A minibinder against bacterial GuaB, edit by edit

The surface our binder covers is mostly helical. It has a nonpolar middle of methionine, isoleucine and valine side chains, with charged and polar groups around the rim. It belongs to GuaB, a bacterial inosine-5'-monophosphate dehydrogenase, and the sequence we use may represent just one domain of the enzyme.

Here is the target: MKTARQVLESKPSQAIYSVPPTATVYAALQLMAEKGIGALLVIEHGAIQGIVSERDYARKVILMQRTSRETLVRDIMTNAVIYVGASQTTDECMALMTRHRLRHLPVMEGEELIGMLSIGDLVKDIISEQQFIIEQLEHYITGGGR

And here is the starting binder, 72 residues long: SEEVRYWNPFTGRYETITVEEFKKLYRRAYNAAASPEEKRIVYKLGILYFMLDEEYKAPIVETFLRIIKANQ

A model of the two together, with the target as the first chain:
């Protein structure tokens, strides 16, 4: 069973992306598009204030007939952030995501933010595990190439 | 009700799957899975499927097809 840390370490990049709460939603969306990610941490003075996502934009800006250039991240972000520890298992992370309908979990080691785990990261990890099982079955059936 | 477009490695083309077809595929994959470990994987992906955006759904469909094929 992998931990949150192990899943983060398997990602192509361990960079952590953030915006201040005073950033426009437009600026946050530009950063998300540039980095190929669906959410950002909202950080002010080194403290996590929330999480903003593409889904927040869709639900709280577009459907509310606001504009992303006039709306601030603090006005749509998720304030009640649920964290996971670096040693918590992927099953525990999945349980939190399903119970609370979350798609992102910041990962902490003590007081240190070490990354953000997405539901897509969990899916990729589970699929990679299954692909390995299939490859082991093929190897066993063929006698390891003997 | 929305359809998901996915690559079918066994027909060599893109196909679509509805929610109801996915539920049937889930049951087939779960029953075909040979080990408790594979059954847990099918179960987890089946739950996550309904929380995901479309781009992450397609790899789950392909995974279930591969499990079914590998365990025939």
């Amino acid at each position: 069973m992998k931990t949150a840390r192990q899943v983060l370490e398997s990602k192509p990049s361990q960079a952590i992306y953030s915006v201040p709460p005073t950033a426009t939603v437009y600026a946050a969306l530009q950063l998300m598009a540039e980095k190929g990610i669906g959410a950002l941490l909202v950080i002010e003075h080194g403290a996590i204030q929330g999480i903003v996502s593409e889904r927040d934009y869709a639900r709280k800006v577009i459907l509310m007939q606001r504009t992303s250039r006039e709306t601030l991240v603090r006005d749509i972000m998720t304030n009640a952030v649920i964290y996971v520890g670096a040693s918590q298992t992927t099953d525990e992370c999945m349980a939190l995501m399903t119970r609370h309908r979350l798609r992102h979990l910041p990962v902490m080691e003590g007081e240190e933010l070490i990354g953000m785990l997405s539901i897509g990261d969990l899916v990729k990890d589970i699929i990679s595990e299954q692909q390995f099982i299939i490859e082991q079955l093929e190897h066993y059936i063929t006698g390891g190439g003997r | 009700s929305e359809e998901v477009r996915y690559w079918n490695p066994f027909t060599g083309r893109y196909e679509t799957i509805t929610v109801e077809e996915f539920k049937k595929l889930y049951r087939r994959a779960y029953n075909a899975a040979a080990s408790p470990e594979e059954k847990r994987i099918v179960y987890k992906l089946g739950i996550l499927y309904f929380m995901l955006d479309e781009e992450y759904k397609a790899p789950i469909v392909e995974t279930f097809l591969r499990i079914i094929k590998a365990n025939q």

All the structures and changes in binding you will see come from computation, not from experiment.

The binder's second helix makes most of the contact. Its I41, L45, I47, L48 and M51, followed by L52 in a loop, lie across a patch that includes the target's M94, I119, V123, I126 and I127. The third helix runs alongside, from target G120 to I134. A script chooses the edits, always in the binder, and each design is compared with the best so far, which I call the incumbent.

We begin with L48F/Y56F, and predicted binding is weaker. Binder L48 sits against target M94, I119 and V123, and phenylalanine keeps these while reaching L122 and I126. Position 56, on the third helix, stays on target G120 and adds K124. So a broader set of contacts does not explain the result. The ring at 48 may fit awkwardly, or the tyrosine hydroxyl may be missed.

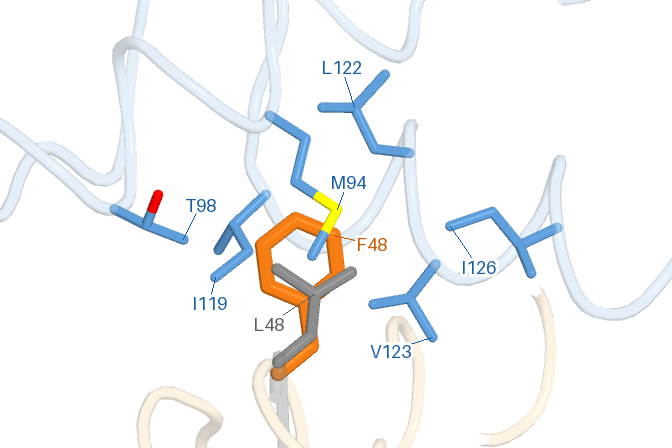
L48F among target M94, I119, L122, V123 and I126, with the old side chain in gray, the new one in orange and target residues in blue. Throughout, dashed lines are the polar contacts of just the one model drawn; a bond that most other predictions lack is treated as absent in the text.

With L45R/M51L, predicted binding is far weaker. In the incumbent, L45 rests on target I126 and I127, while M51 reaches M97, T98, R101 and I119 and makes a backbone hydrogen bond to R103. The variant cannot be placed reliably, so we have no new contacts to read. Pushing a charge against isoleucines is a plausible cost, though the shorter, branched leucine at 51 could also contribute.

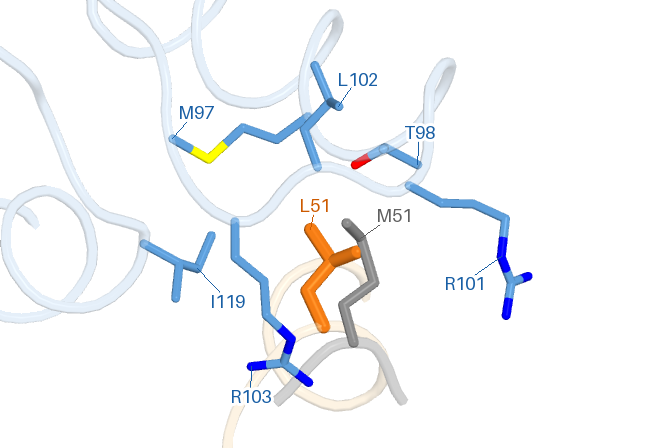
M51L beside target M97, T98, R101, R103 and I119.

Next comes E37K/L45S, and the predicted effect is strongly negative. Binder E37 lies on target I133, close to the like charge of E129, so lysine should ease a repulsion. Serine at 45, however, is small and polar where leucine covers target I126 and I127. That makes it the likelier culprit, but the modelled position is too uncertain to tell.

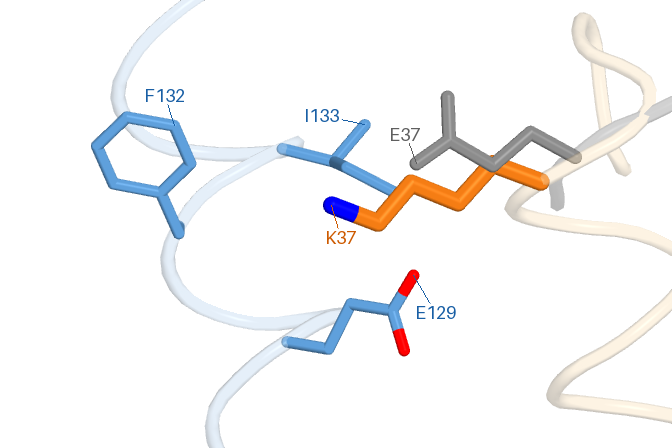
E37K near target E129 and I133, with the variant laid onto the earlier design's pose.

For E38K/L45M, predicted affinity decreases sharply. Binder E38 hydrogen-bonds to target Q130 and lies against I133, and lysine cannot accept a hydrogen bond as glutamate can. Methionine keeps position 45 nonpolar but changes its shape. Again no dependable complex emerges, and either edit could be responsible.

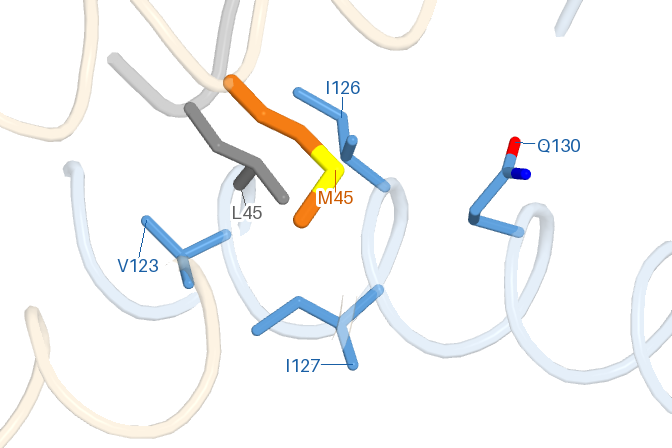
L45M beside target V123, I126, I127 and Q130.

E38A/K44A leaves predicted binding greatly reduced. Binder K44 does double duty: its charged tip pairs with target D91, and its carbon chain lies along M94 and I126. Alanine can supply neither that salt bridge nor the hydrogen bond from E38 to target Q130. The model finds no convincing arrangement, which suggests that at least one of these polar side chains helps hold the helix in place.

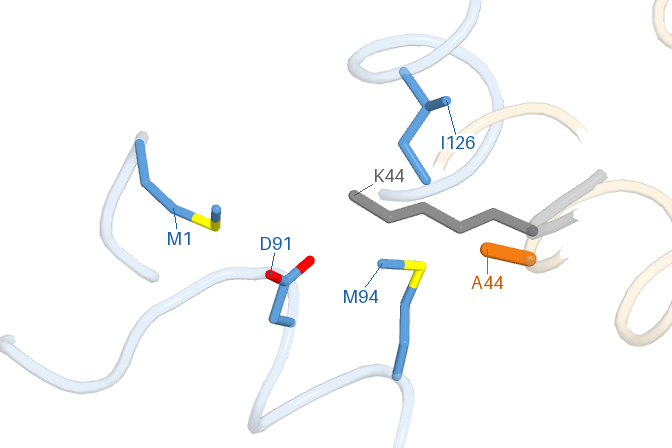
K44A with target D91, M94 and I126.

Now take E37R/R40Y, for which predicted binding is stronger. Arginine at 37 keeps the contact with target I133 and replaces the like-charge approach to E129 with a salt bridge. At 40, the original arginine has no lasting contact, whereas tyrosine lies against target D91 and hydrogen-bonds to it. Both changes suit the acidic rim, and we cannot divide the credit. This design becomes the incumbent, carrying both edits forward.

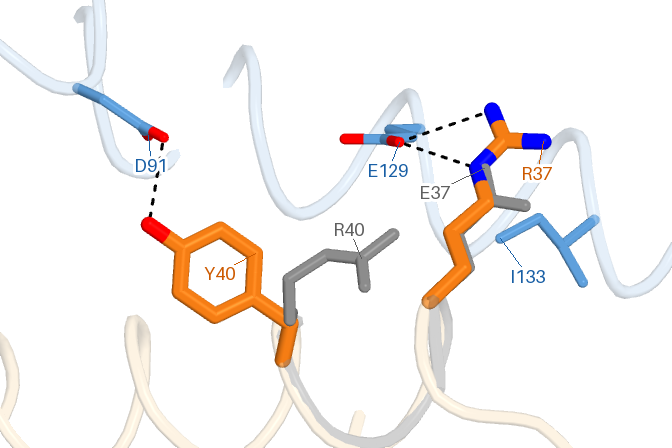
E37R and R40Y with target D91, E129 and I133.

When we make R37M/E38R, predicted affinity decreases steeply. Methionine gives up the salt bridge to target E129 and only grazes I133. Arginine at 38 still meets I133 but loses the hydrogen bond to Q130, and binder T63 also comes away from Q130. A new salt bridge from binder D53 to target R103 apparently cannot make up for this loosening.

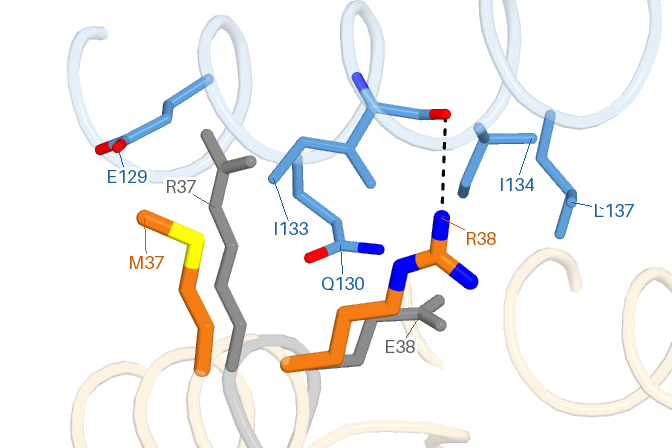
E38R and R37M near target E129, Q130 and I133.

The design with L48Y/I60M has much weaker predicted binding. Binder L48 and, on the third helix, I60 both meet target V123 in the incumbent, and the variant has no trustworthy placement. Tyrosine would bring a bulky ring and a hydroxyl into a nonpolar site. Together with the phenylalanine design, this hints that 48 prefers leucine to a ring, although neither substitution is tested alone.

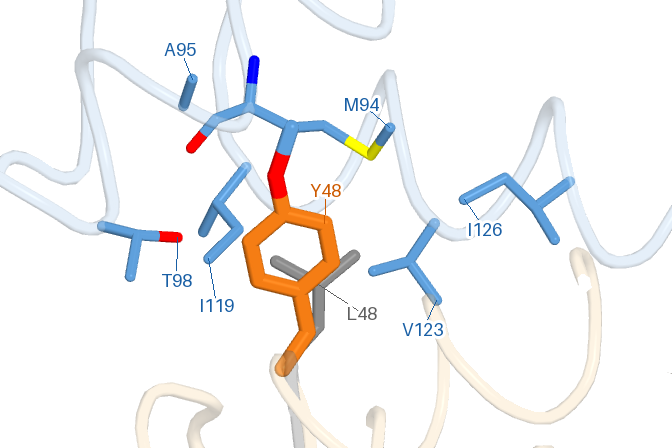
L48Y among target M94, I119, V123 and I126.

Then we have E54N/P59M, and the predicted effect is positive. Both positions belong to the third helix. Proline at 59 only brushes target I127, while the longer, flexible methionine settles against it. Position 54 has no persistent target contact as either residue. Elsewhere, binder E38 gains packing on target Q130, and I60 leaves V123. Better cover of I127 is the natural reading, though removing a helical proline or the charge at 54 may also matter. Both edits stay, and this is our new incumbent.

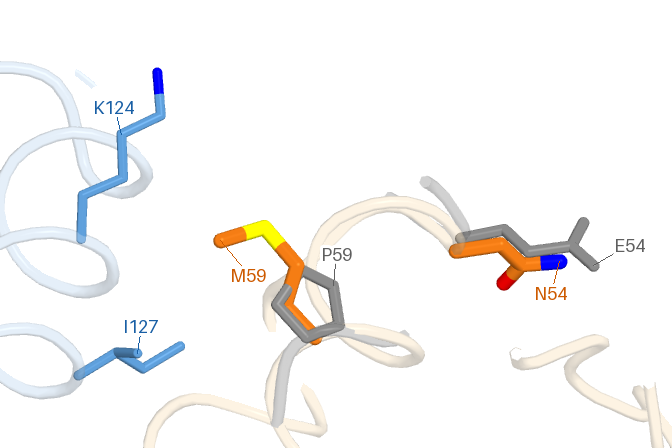
P59M and E54N, shown with target K124 and I127.

I41F/M51E makes predicted binding far weaker. Binder I41 lies among target I126, E129 and Q130, and phenylalanine trades I126 for I133. Glutamate at 51 keeps the backbone hydrogen bond to target R103 but loses methionine's packing on T98, R101 and I119, as we might expect of a charge in place of a nonpolar chain. Binder R37, T63 and A70 lose packing too, and a D53 salt bridge to target R103 again fails to compensate.

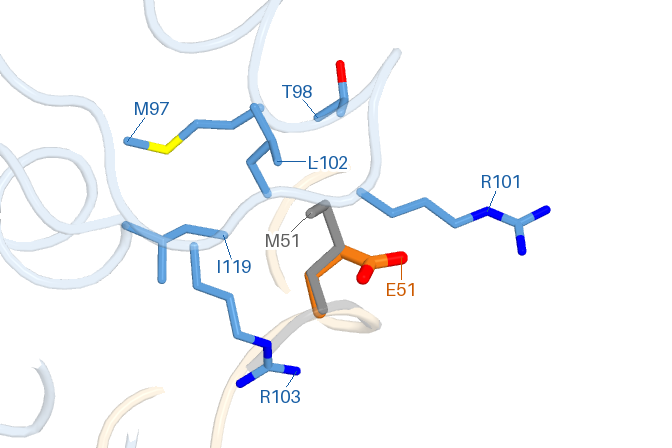
M51E beside target T98, R101, R103 and I119.

With E38N/N71F, we see a large decrease in predicted affinity. Asparagine is shorter than glutamate, and it drops the hydrogen bond and scarcely reaches target Q130 or I133. Phenylalanine, at the end of the third helix, turns a glancing contact with target L137 into proper packing, and binder I60 returns to V123. But binder I41 leaves target I126, and T63 leaves Q130. The losses around Q130 seem to outweigh the gains.

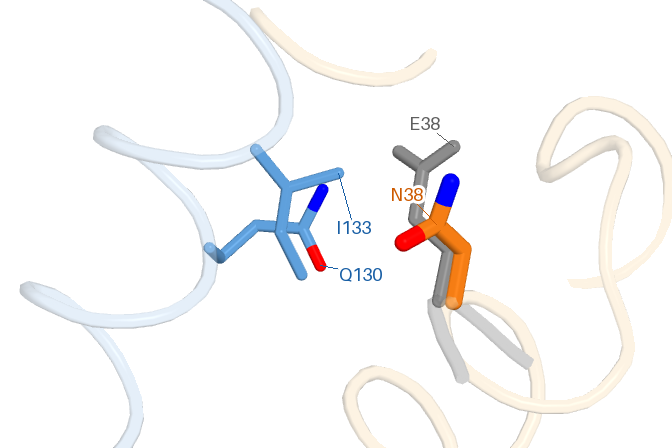
E38N next to target Q130 and I133.

For R37E/M59N, the predicted effect is heavily negative. Restoring glutamate at 37 removes the salt bridge, puts a like charge back in the neighbourhood of target E129 and leaves little contact with I133. The short, polar asparagine at 59 hardly meets target I127, and binder A70 slips off I134. Charge mismatch and lost nonpolar cover may both be at work.

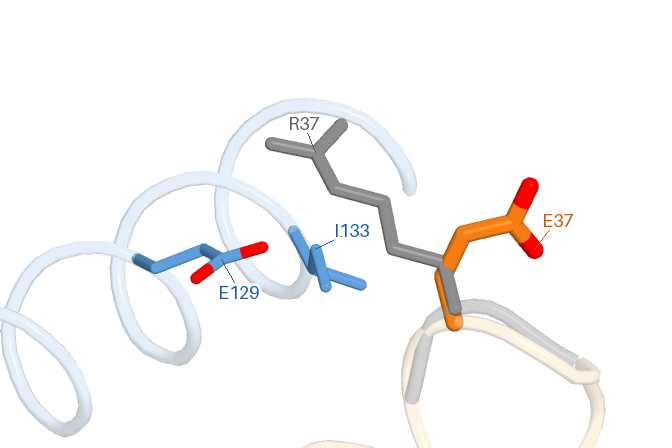
R37E near target E129 and I133.

Under I41F/M59E, predicted binding is sharply reduced. This time phenylalanine keeps the target contacts of isoleucine and adds I133, yet binder R37, E38 and T63 lose packing on target E129, I133 and Q130, respectively. R37 and T63 also lose those contacts in the earlier I41F design, so the ring may be crowding the site. Glutamate at 59, meanwhile, only skims target K124 and I127, a poor substitute for methionine on a nonpolar side chain.

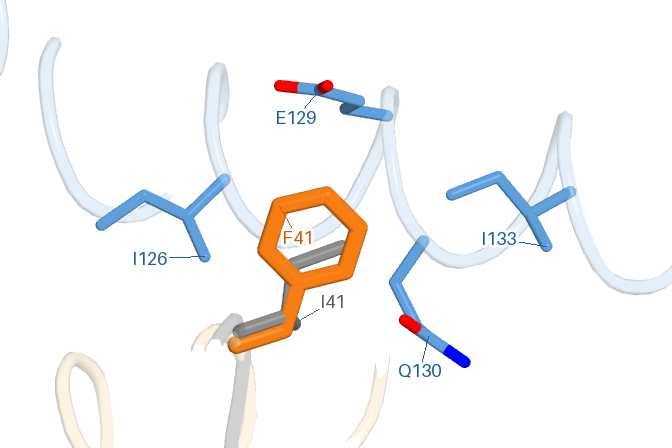
I41F among target I126, E129, Q130 and I133.

K44R/D53E leaves predicted binding essentially unchanged. Arginine preserves what lysine does at target D91, M94 and I126, and also pairs with E129. In the binder's loop, glutamate at 53 forms a salt bridge with target R55, which aspartate only just reaches in the incumbent. The added pairs bring no clear benefit, perhaps because water competes for them. We keep the incumbent.

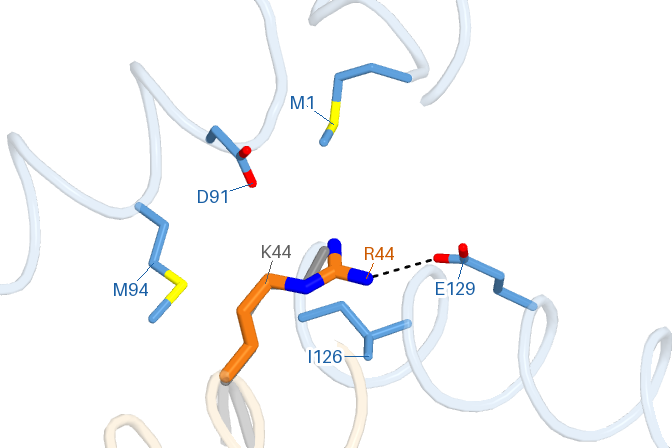
K44R with target D91, M94, I126 and E129.

E38K/L45M now returns on the current incumbent, and predicted binding is again far weaker. Here we can read the contacts. Lysine keeps target I133 but loses Q130, and methionine keeps I126 but loses I127. Binder R37, I41 and A70 also give up packing. Both edits thus shed contacts, and it seems that being nonpolar is not enough to do leucine's job at 45.

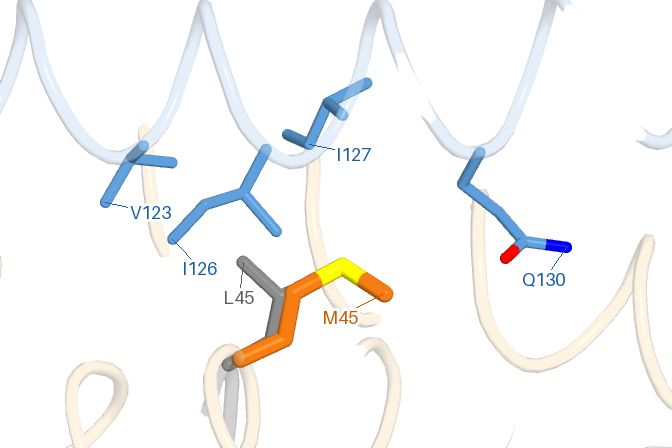
L45M with target I126, I127 and Q130.

With F10I/R37Q, predicted affinity stays about the same. Position 10, in a binder loop, has no regular contact with the target either way. Glutamine at 37 keeps the packing on target I133 and replaces the salt bridge to E129 with a hydrogen bond. This suggests that a compatible polar partner for E129 is sufficient, even without a positive charge. The incumbent stays.

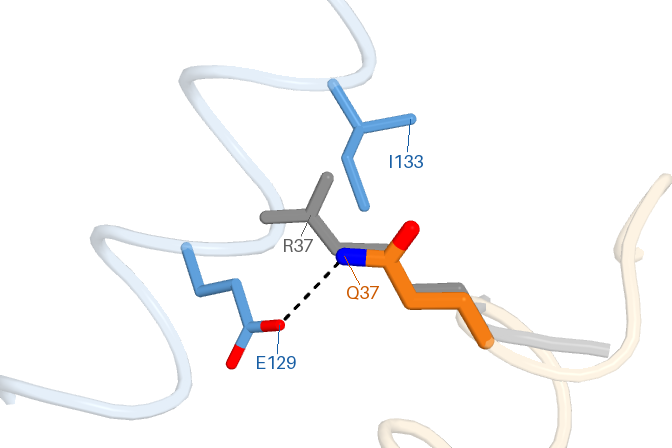
R37Q beside target E129 and I133.

The best design overall therefore carries E37R/R40Y/E54N/P59M. Its predicted binding is far stronger than that of the starting binder, and its interface is modelled with confidence.

Here is its sequence: SEEVRYWNPFTGRYETITVEEFKKLYRRAYNAAASPREKYIVYKLGILYFMLDNEYKAMIVETFLRIIKANQ

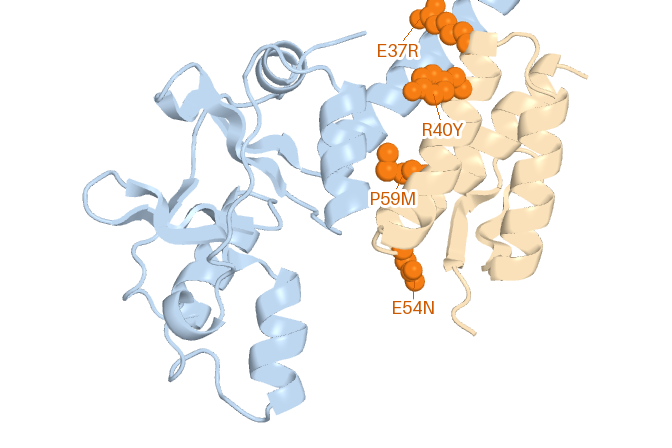
The whole final complex, with the target in pale blue, the binder in pale orange and the side chains that differ from the start as orange spheres.

So what does this target want? Bearing in mind that the edits come in pairs, the predictions favor an aliphatic centre on the binder's second helix: isoleucine at 41, leucine at 45 and 48, and methionine at 51, covering target M94, I119, V123, I126 and I127. Methionine at binder 59 extends that cover over I127.

Around the rim, they favor arginine or glutamine at binder 37 for target E129, glutamate at 38 for Q130, and tyrosine at 40 with lysine or arginine at 44 for D91. They argue against rings at 41 and 48, against polar or charged side chains at 45, 51 and 59, against an acid at 37, and against replacing E38. And added contacts, whether rings in the centre or salt bridges at the edge, do not by themselves promise stronger predicted binding.